The target was the GIY-YIG domain of UvrABC system protein C from Deinococcus geothermalis, a nuclease of nucleotide excision repair. The binding site combined a largely hydrophobic helical surface with a neighbouring strand, which offered acidic side chains and accessible backbone groups, and nearby loops.

Target sequence: ASPGVYIFRRGGTPIYIGKAVNLRSRVAQHFKAGGKSGKFTALADSLDFITTRNEVEALILEANLIKQHRPHYNV

The starting binder was an antibody Fv: VH: QVQLVQSGAEVKKPGASVKVSCKASGYTFTSYRLNWMRQAPGQGLEWMGWIVPFFDVSKYADKFQGRVTFTLDTSISTAYMELSRLRSDDTAVYYCAREPLLPTRVVDYWGQGTLVTVSS VL: DVVMTQSPLSLPVTLGQPASISCRSSQSLVDSSGDTYLHWYLQKPGQSPQLLIYKVSNRFSGVPDRFSGSGSGTDFTLKISRVEAEDVGVYYCMQNLRAPITFGQGTKLEIK

Residues were numbered sequentially along each chain, and binder residues are marked VH or VL. All structures and outcomes described here were computed from models of the interface, and none was measured.

In the starting model, VH F54, F55 and V57 of CDR-H2 covered the target patch formed by L23, R24, V27, F31, L47 and F49. VH R33, W50, K59, L101 and L102, together with VL A99, lined the target segment from A44 to I50. VL D31, L97 and R98 rested on the target loop at G11 and G12. Each candidate was made from, and compared with, the best design so far, termed the incumbent.

## Candidate 1: VH F54E

The VH F54E variant, set against the incumbent, was a weaker predicted binder. The phenylalanine had packed against target L23, R24 and F49. Glutamate kept the backbone hydrogen bond to R24 but packed only on F49, and VH R33 lost its bonds to target L47 and D48. A carboxylate was probably a poor cover for this mostly nonpolar surface.

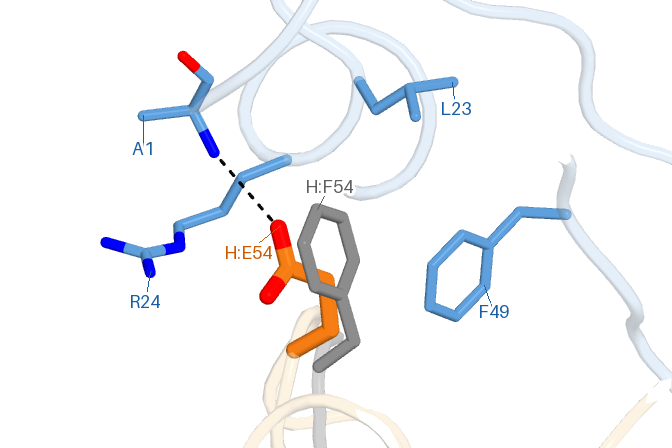
VH F54E is shown with target A1, L23, R24 and F49, with the old side chain in gray, the new one in orange and target residues in blue. Each close-up shows one of several predicted models, with close polar atoms joined by dashes; the text counts only contacts that most of the models share.

## Candidate 2: VH F54Q

Predicted binding for VH F54Q versus the incumbent was weaker. Like glutamate, glutamine preserved the backbone bond and the contact with target F49 but gave up the packing on L23 and R24, suggesting that negative charge was not the whole problem. VL D31 also lost contact with target G12.

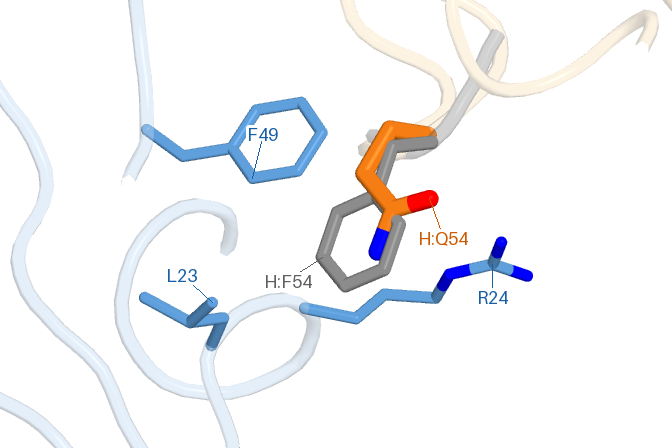
VH F54Q is shown with target L23, R24 and F49.

## Candidate 3: VH F54N

The main finding for VH F54N was that it weakened the modelled interaction. The short, polar asparagine could not be placed reliably, so what became of the ring's contacts with target L23, R24 and F49 was uncertain.

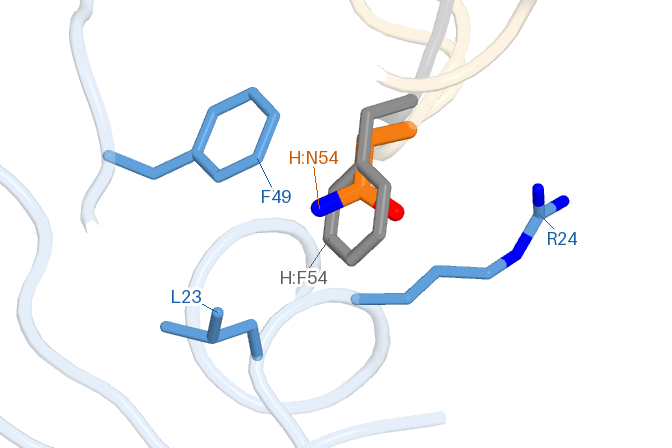
VH F54N is shown beside target L23, R24 and F49.

## Candidate 4: VH F54R

Set against the incumbent, the VH F54R variant was predicted to bind more weakly. Arginine put a flexible, positively charged side chain where the ring had lain on target R24. Repulsion was plausible, but the model was too uncertain to establish any new contacts.

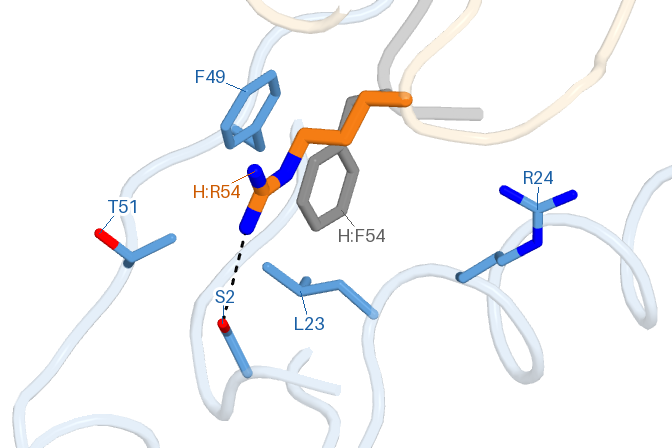
VH F54R is shown with target S2, L23, R24, F49 and T51.

## Candidate 5: VH F55I

For VH F55I versus the incumbent, computed binding was much weaker. This phenylalanine had spanned the target's helix (L23, R24, V27) and strand (L47, F49). Isoleucine gave no dependable geometry, although the result suggested that hydrophobic character alone could not replace the ring.

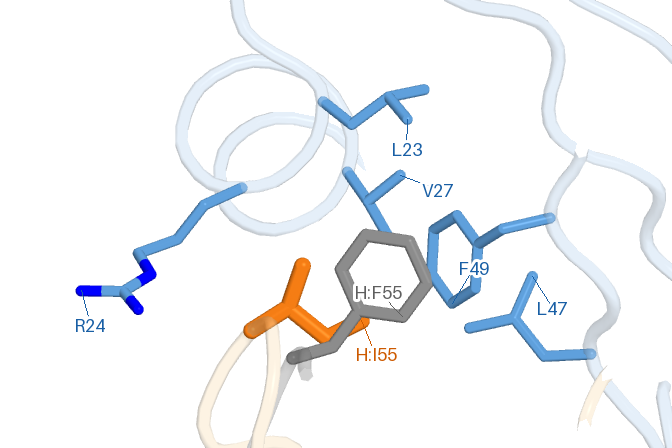
VH F55I is shown among target L23, R24, V27, L47 and F49.

## Candidate 6: VH F54G

The effect of VH F54G was to weaken the predicted interaction greatly. Glycine removed the side chain that had covered target L23, R24 and F49, and may also have loosened CDR-H2. The resulting structure was too poorly defined to separate these explanations.

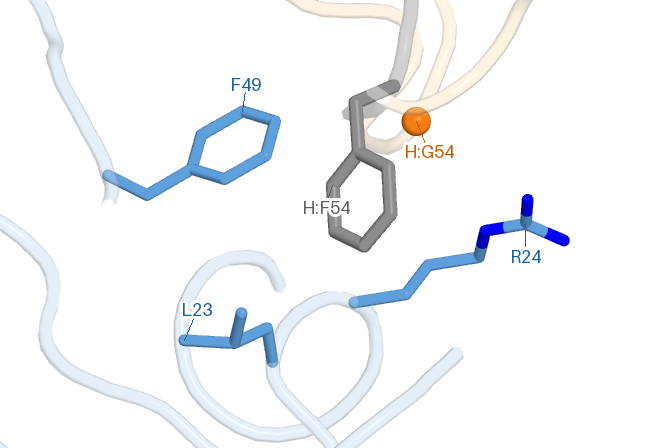
VH F54G is shown with target L23, R24 and F49.

## Candidate 7: VH F54K

The VH F54K variant was a weaker modelled binder than the incumbent. Lysine formed a hydrogen bond to target S2 and retained both the backbone bond to R24 and the contact with F49, but no longer packed on L23 or R24. VH R33 exchanged its bonds to target L47 and D48 for a contact with S46. The new polar bond apparently did not repay these losses.

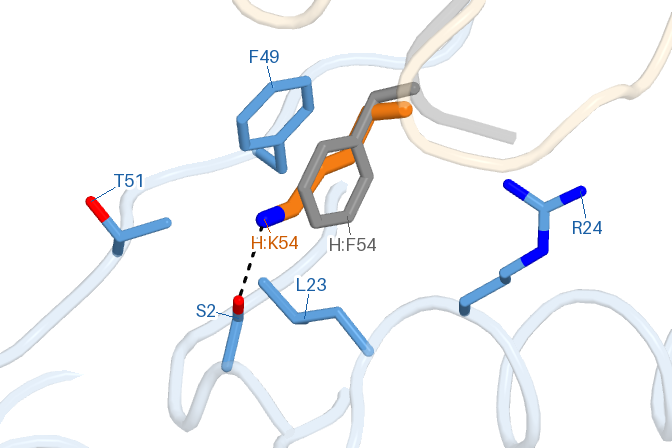
VH F54K is shown with target S2, L23, R24, F49 and T51.

## Candidate 8: VH L102R

Predicted binding for VH L102R versus the incumbent was much stronger, and the mutation was carried forward. In CDR-H3, leucine had simply rested against target D48 and I50. Arginine kept the I50 contact while forming a salt bridge with D48 and a hydrogen bond to the backbone of F49. Its long stem and polar tip seemed well suited to a strand offering both nonpolar and polar partners.

Nearby, VH R33 released target L47 and D48 and bonded to the D45 backbone. Target S46 gained a hydrogen bond from VH R105 and lost its contact with VH W50.

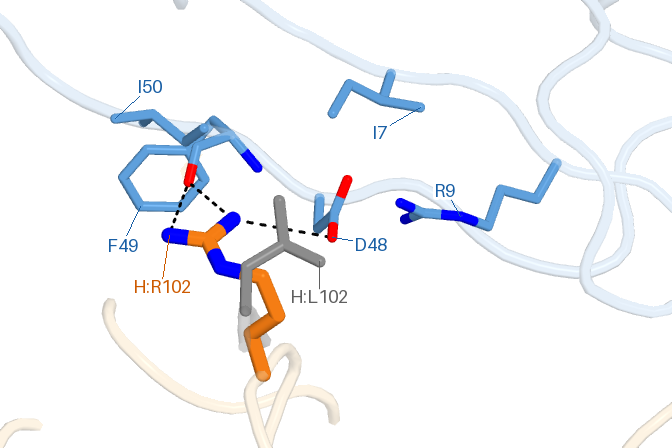
VH L102R is shown with target I7, R9, D48, F49 and I50.

## Candidate 9: VH V57I

The main finding for VH V57I was that it strengthened the computed interaction, making this candidate the incumbent. Valine had touched only target F31, whereas isoleucine also reached L47, probably filling spare room at the hydrophobic patch with its extra carbon. VH K59 and R102 gained packing on target D45 and D48, respectively, while the bond from VH R105 to target S46 disappeared.

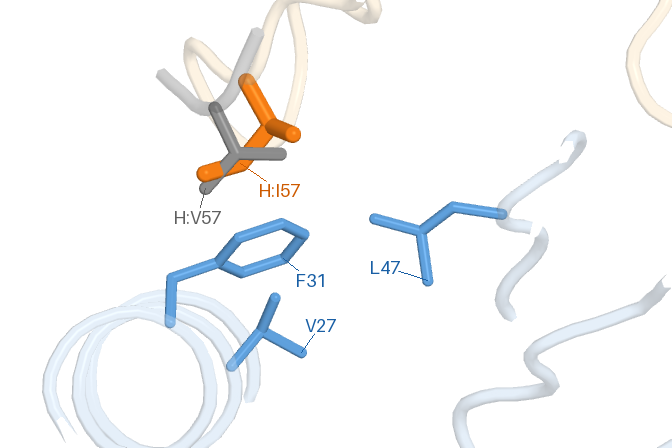
VH V57I is shown with target V27, F31 and L47.

## Candidate 10: VH F54I

The VH F54I variant, set against the new incumbent, was a far weaker predicted binder. No trustworthy arrangement emerged to compare with the ring's packing on target L23, R24 and F49. The contacts therefore offered no explanation, but keeping the position nonpolar was evidently insufficient.

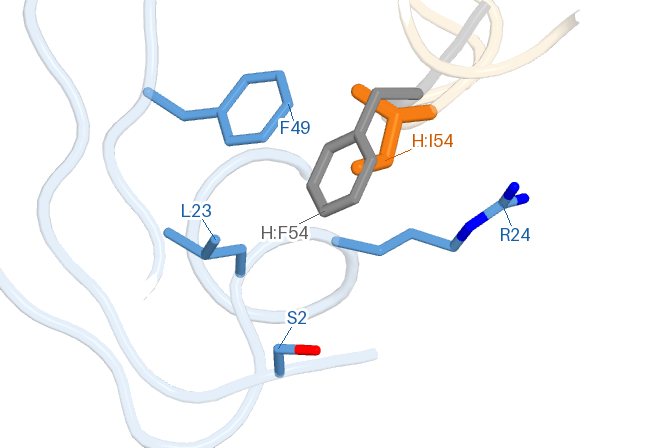
VH F54I is shown with target S2, L23, R24 and F49.

## Candidate 11: VH W50K

For VH W50K versus the incumbent, modelled binding was much weaker. The CDR-H2 tryptophan had both packed on target D45 and hydrogen-bonded to its backbone, and lysine kept only the bond. VH I57 lost contact with target L47, and VH R102 lost its hold on target D48, with VH R33 bonding to both instead. VH R105 also approached the like-charged target R9. The indole's bulk may thus have helped to organise the surrounding interface.

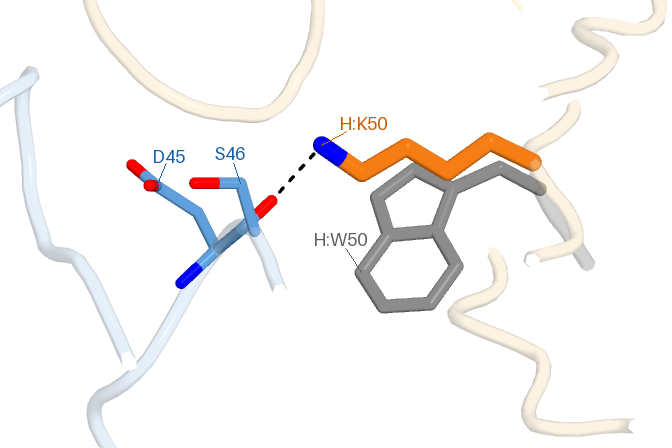
VH W50K is shown with target D45 and S46.

## Candidate 12: VL A99I

The effect of VL A99I was to strengthen the predicted interaction, and it was retained in the incumbent. Like alanine, isoleucine at this CDR-L3 position packed on target D45 and bonded to it through its own backbone. The differences lay elsewhere: VL R98 gained packing on target R10 and D45, and VH K59 traded packing on target D45 for a hydrogen bond to the T41 backbone. The larger side chain may have acted partly by settling its neighbours.

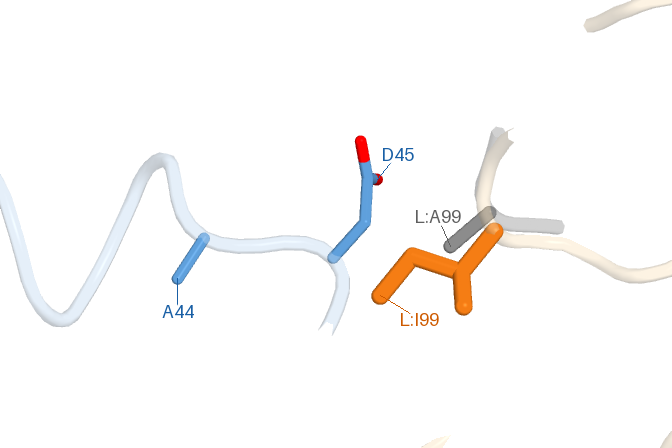
VL A99I is shown with target A44 and D45.

## Candidate 13: VH F55V

Set against the incumbent, the VH F55V variant was expected to bind far more weakly. Valine still touched target R24, V27 and F49 but fell short of L23 and L47. VH W50, I57 and L101 also lost packing on target D45, L47 and D48, respectively, suggesting that underfilling this position disturbed the fit along the strand.

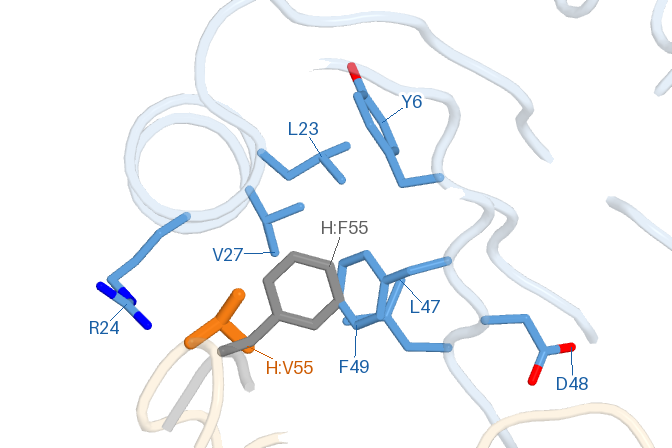
VH F55V is shown with target Y6, L23, R24, V27, L47, D48 and F49.

## Candidate 14: VH R102F

Predicted binding for VH R102F versus the incumbent was about equivalent, so arginine stayed. Phenylalanine gave up the salt bridge to target D48, the bond to F49 and the contact with I50. It instead packed on target R9 and D48 and bonded to D48 through its own backbone. VH R33 meanwhile recovered its bond to target L47 and its salt bridge with D48, which may have made a charge at VH 102 dispensable.

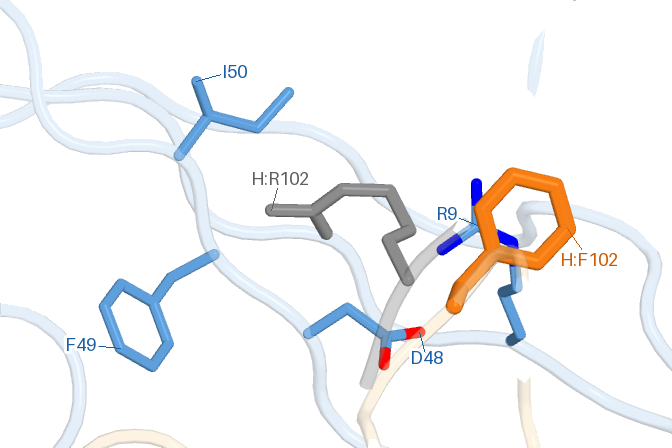
VH R102F is shown with target R9, D48, F49 and I50.

## Candidate 15: VL I99E

The main finding for VL I99E was that it sharply weakened the modelled interaction. Glutamate remained against target D45 but lost the backbone hydrogen bond that both alanine and isoleucine had made. VH K59 and VL R98 also withdrew from target T41 and R10, respectively. Repulsion between the neighbouring carboxylates was a likely cause.

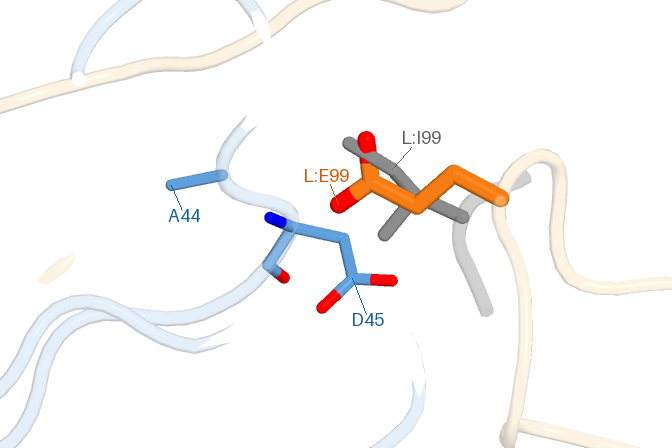
VL I99E is shown beside target A44 and D45.

## Candidate 16: VH F54L

The VH F54L variant was a much weaker computed binder than the incumbent. Leucine reached only target F49, losing the packing on L23 and R24 and the backbone bond to R24. VH R102 also lost its bond to the target F49 backbone. Together with the earlier substitutions, this pointed to the flat ring's shape and reach as more important than hydrophobicity alone.

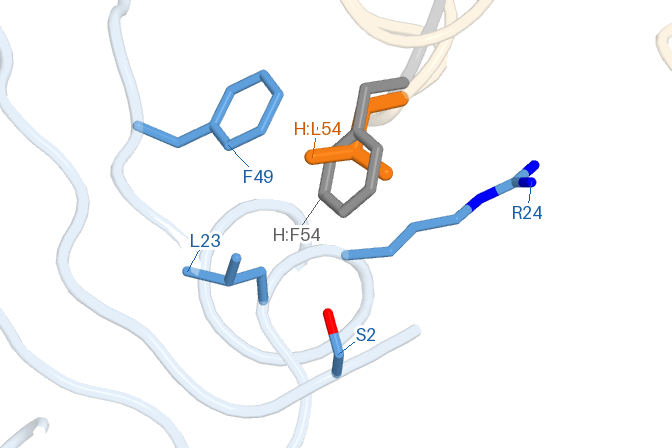
VH F54L is shown with target S2, L23, R24 and F49.

## Candidate 17: VH F55Y

For VH F55Y versus the incumbent, predicted binding was weaker. Tyrosine preserved all of the phenylalanine's packing and added a hydrogen bond to the target D48 backbone, while VH R33 gained one to the target D45 backbone. These contacts did not explain the decline. Burying the hydroxyl may have cost more in lost hydration than the new bond returned.

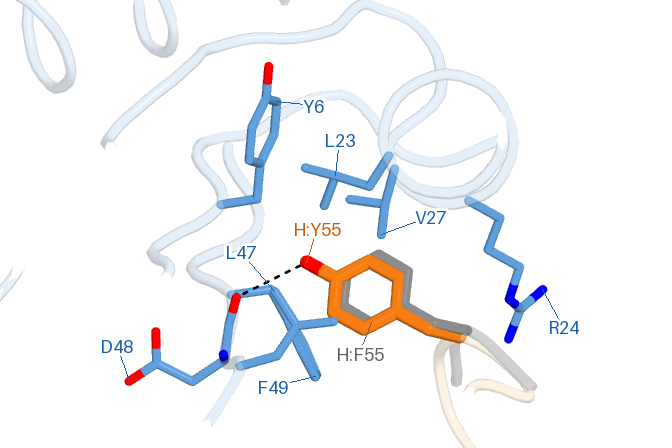
VH F55Y is shown among target Y6, L23, R24, V27, L47, D48 and F49.

## Candidate 18: VH F55M

The effect of VH F55M was to weaken the predicted interaction. Methionine maintained contact with target L23, V27, L47 and F49 but not R24. VH R102 lost its salt bridge to target D48 and its bond to F49, although VH R33 bonded again to target L47 and D48 and VH I57 reached target V27. The flexible chain seemed only a partial substitute for a rigid ring.

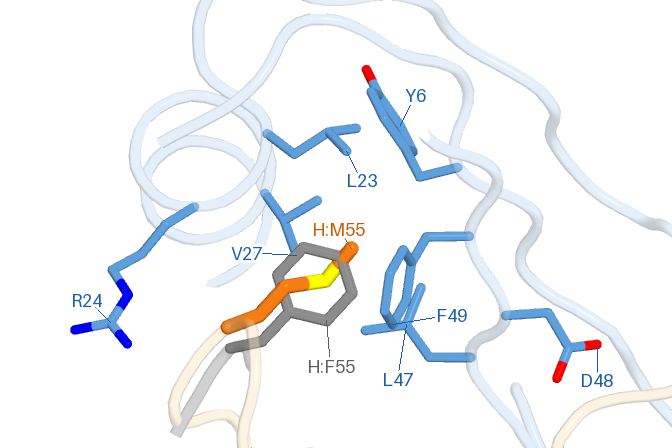
VH F55M is shown with target Y6, L23, R24, V27, L47, D48 and F49.

## Final design and target preferences

The best design carried VH V57I/L102R and VL A99I. It was predicted to bind much more strongly than the starting Fv, and its interface was modelled with confidence.

Final sequence: VH: QVQLVQSGAEVKKPGASVKVSCKASGYTFTSYRLNWMRQAPGQGLEWMGWIVPFFDISKYADKFQGRVTFTLDTSISTAYMELSRLRSDDTAVYYCAREPLRPTRVVDYWGQGTLVTVSS VL: DVVMTQSPLSLPVTLGQPASISCRSSQSLVDSSGDTYLHWYLQKPGQSPQLLIYKVSNRFSGVPDRFSGSGSGTDFTLKISRVEAEDVGVYYCMQNLRIPITFGQGTKLEIK

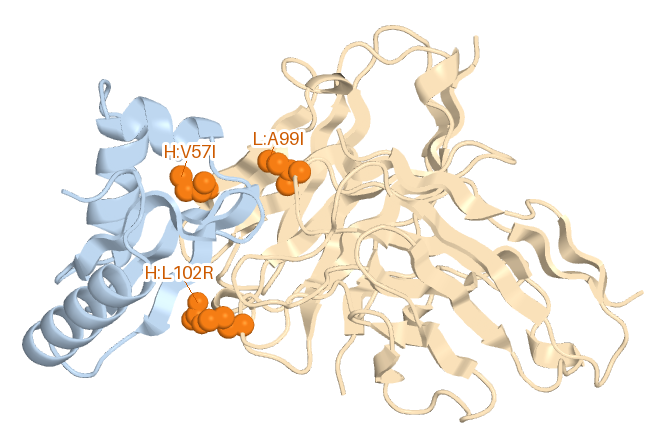
The final complex is shown with the target in pale blue, the binder in pale orange and the side chains that differ from the start as orange spheres.

At the target's hydrophobic patch, the predictions favored phenylalanine at both VH 54 and VH 55, supported by isoleucine at VH 57 reaching target F31 and L47. Around target D45, they favored tryptophan at VH 50 and a nonpolar residue at VL 99, with isoleucine preferred to alanine. Near target D48, they favored a side chain larger than leucine at VH 102. Arginine and phenylalanine served about equally, and in both cases D48 had a salt-bridge partner, either VH R102 or VH R33.

The predictions argued against glycine or the polar, charged and aliphatic residues tried at VH 54, and against branched aliphatics, methionine or tyrosine at VH 55. They also disfavored lysine at VH 50 and an acidic side chain at VL 99. Overall, they favored keeping the aromatic residues of CDR-H2 intact and extending the side chains around them toward the target's strand.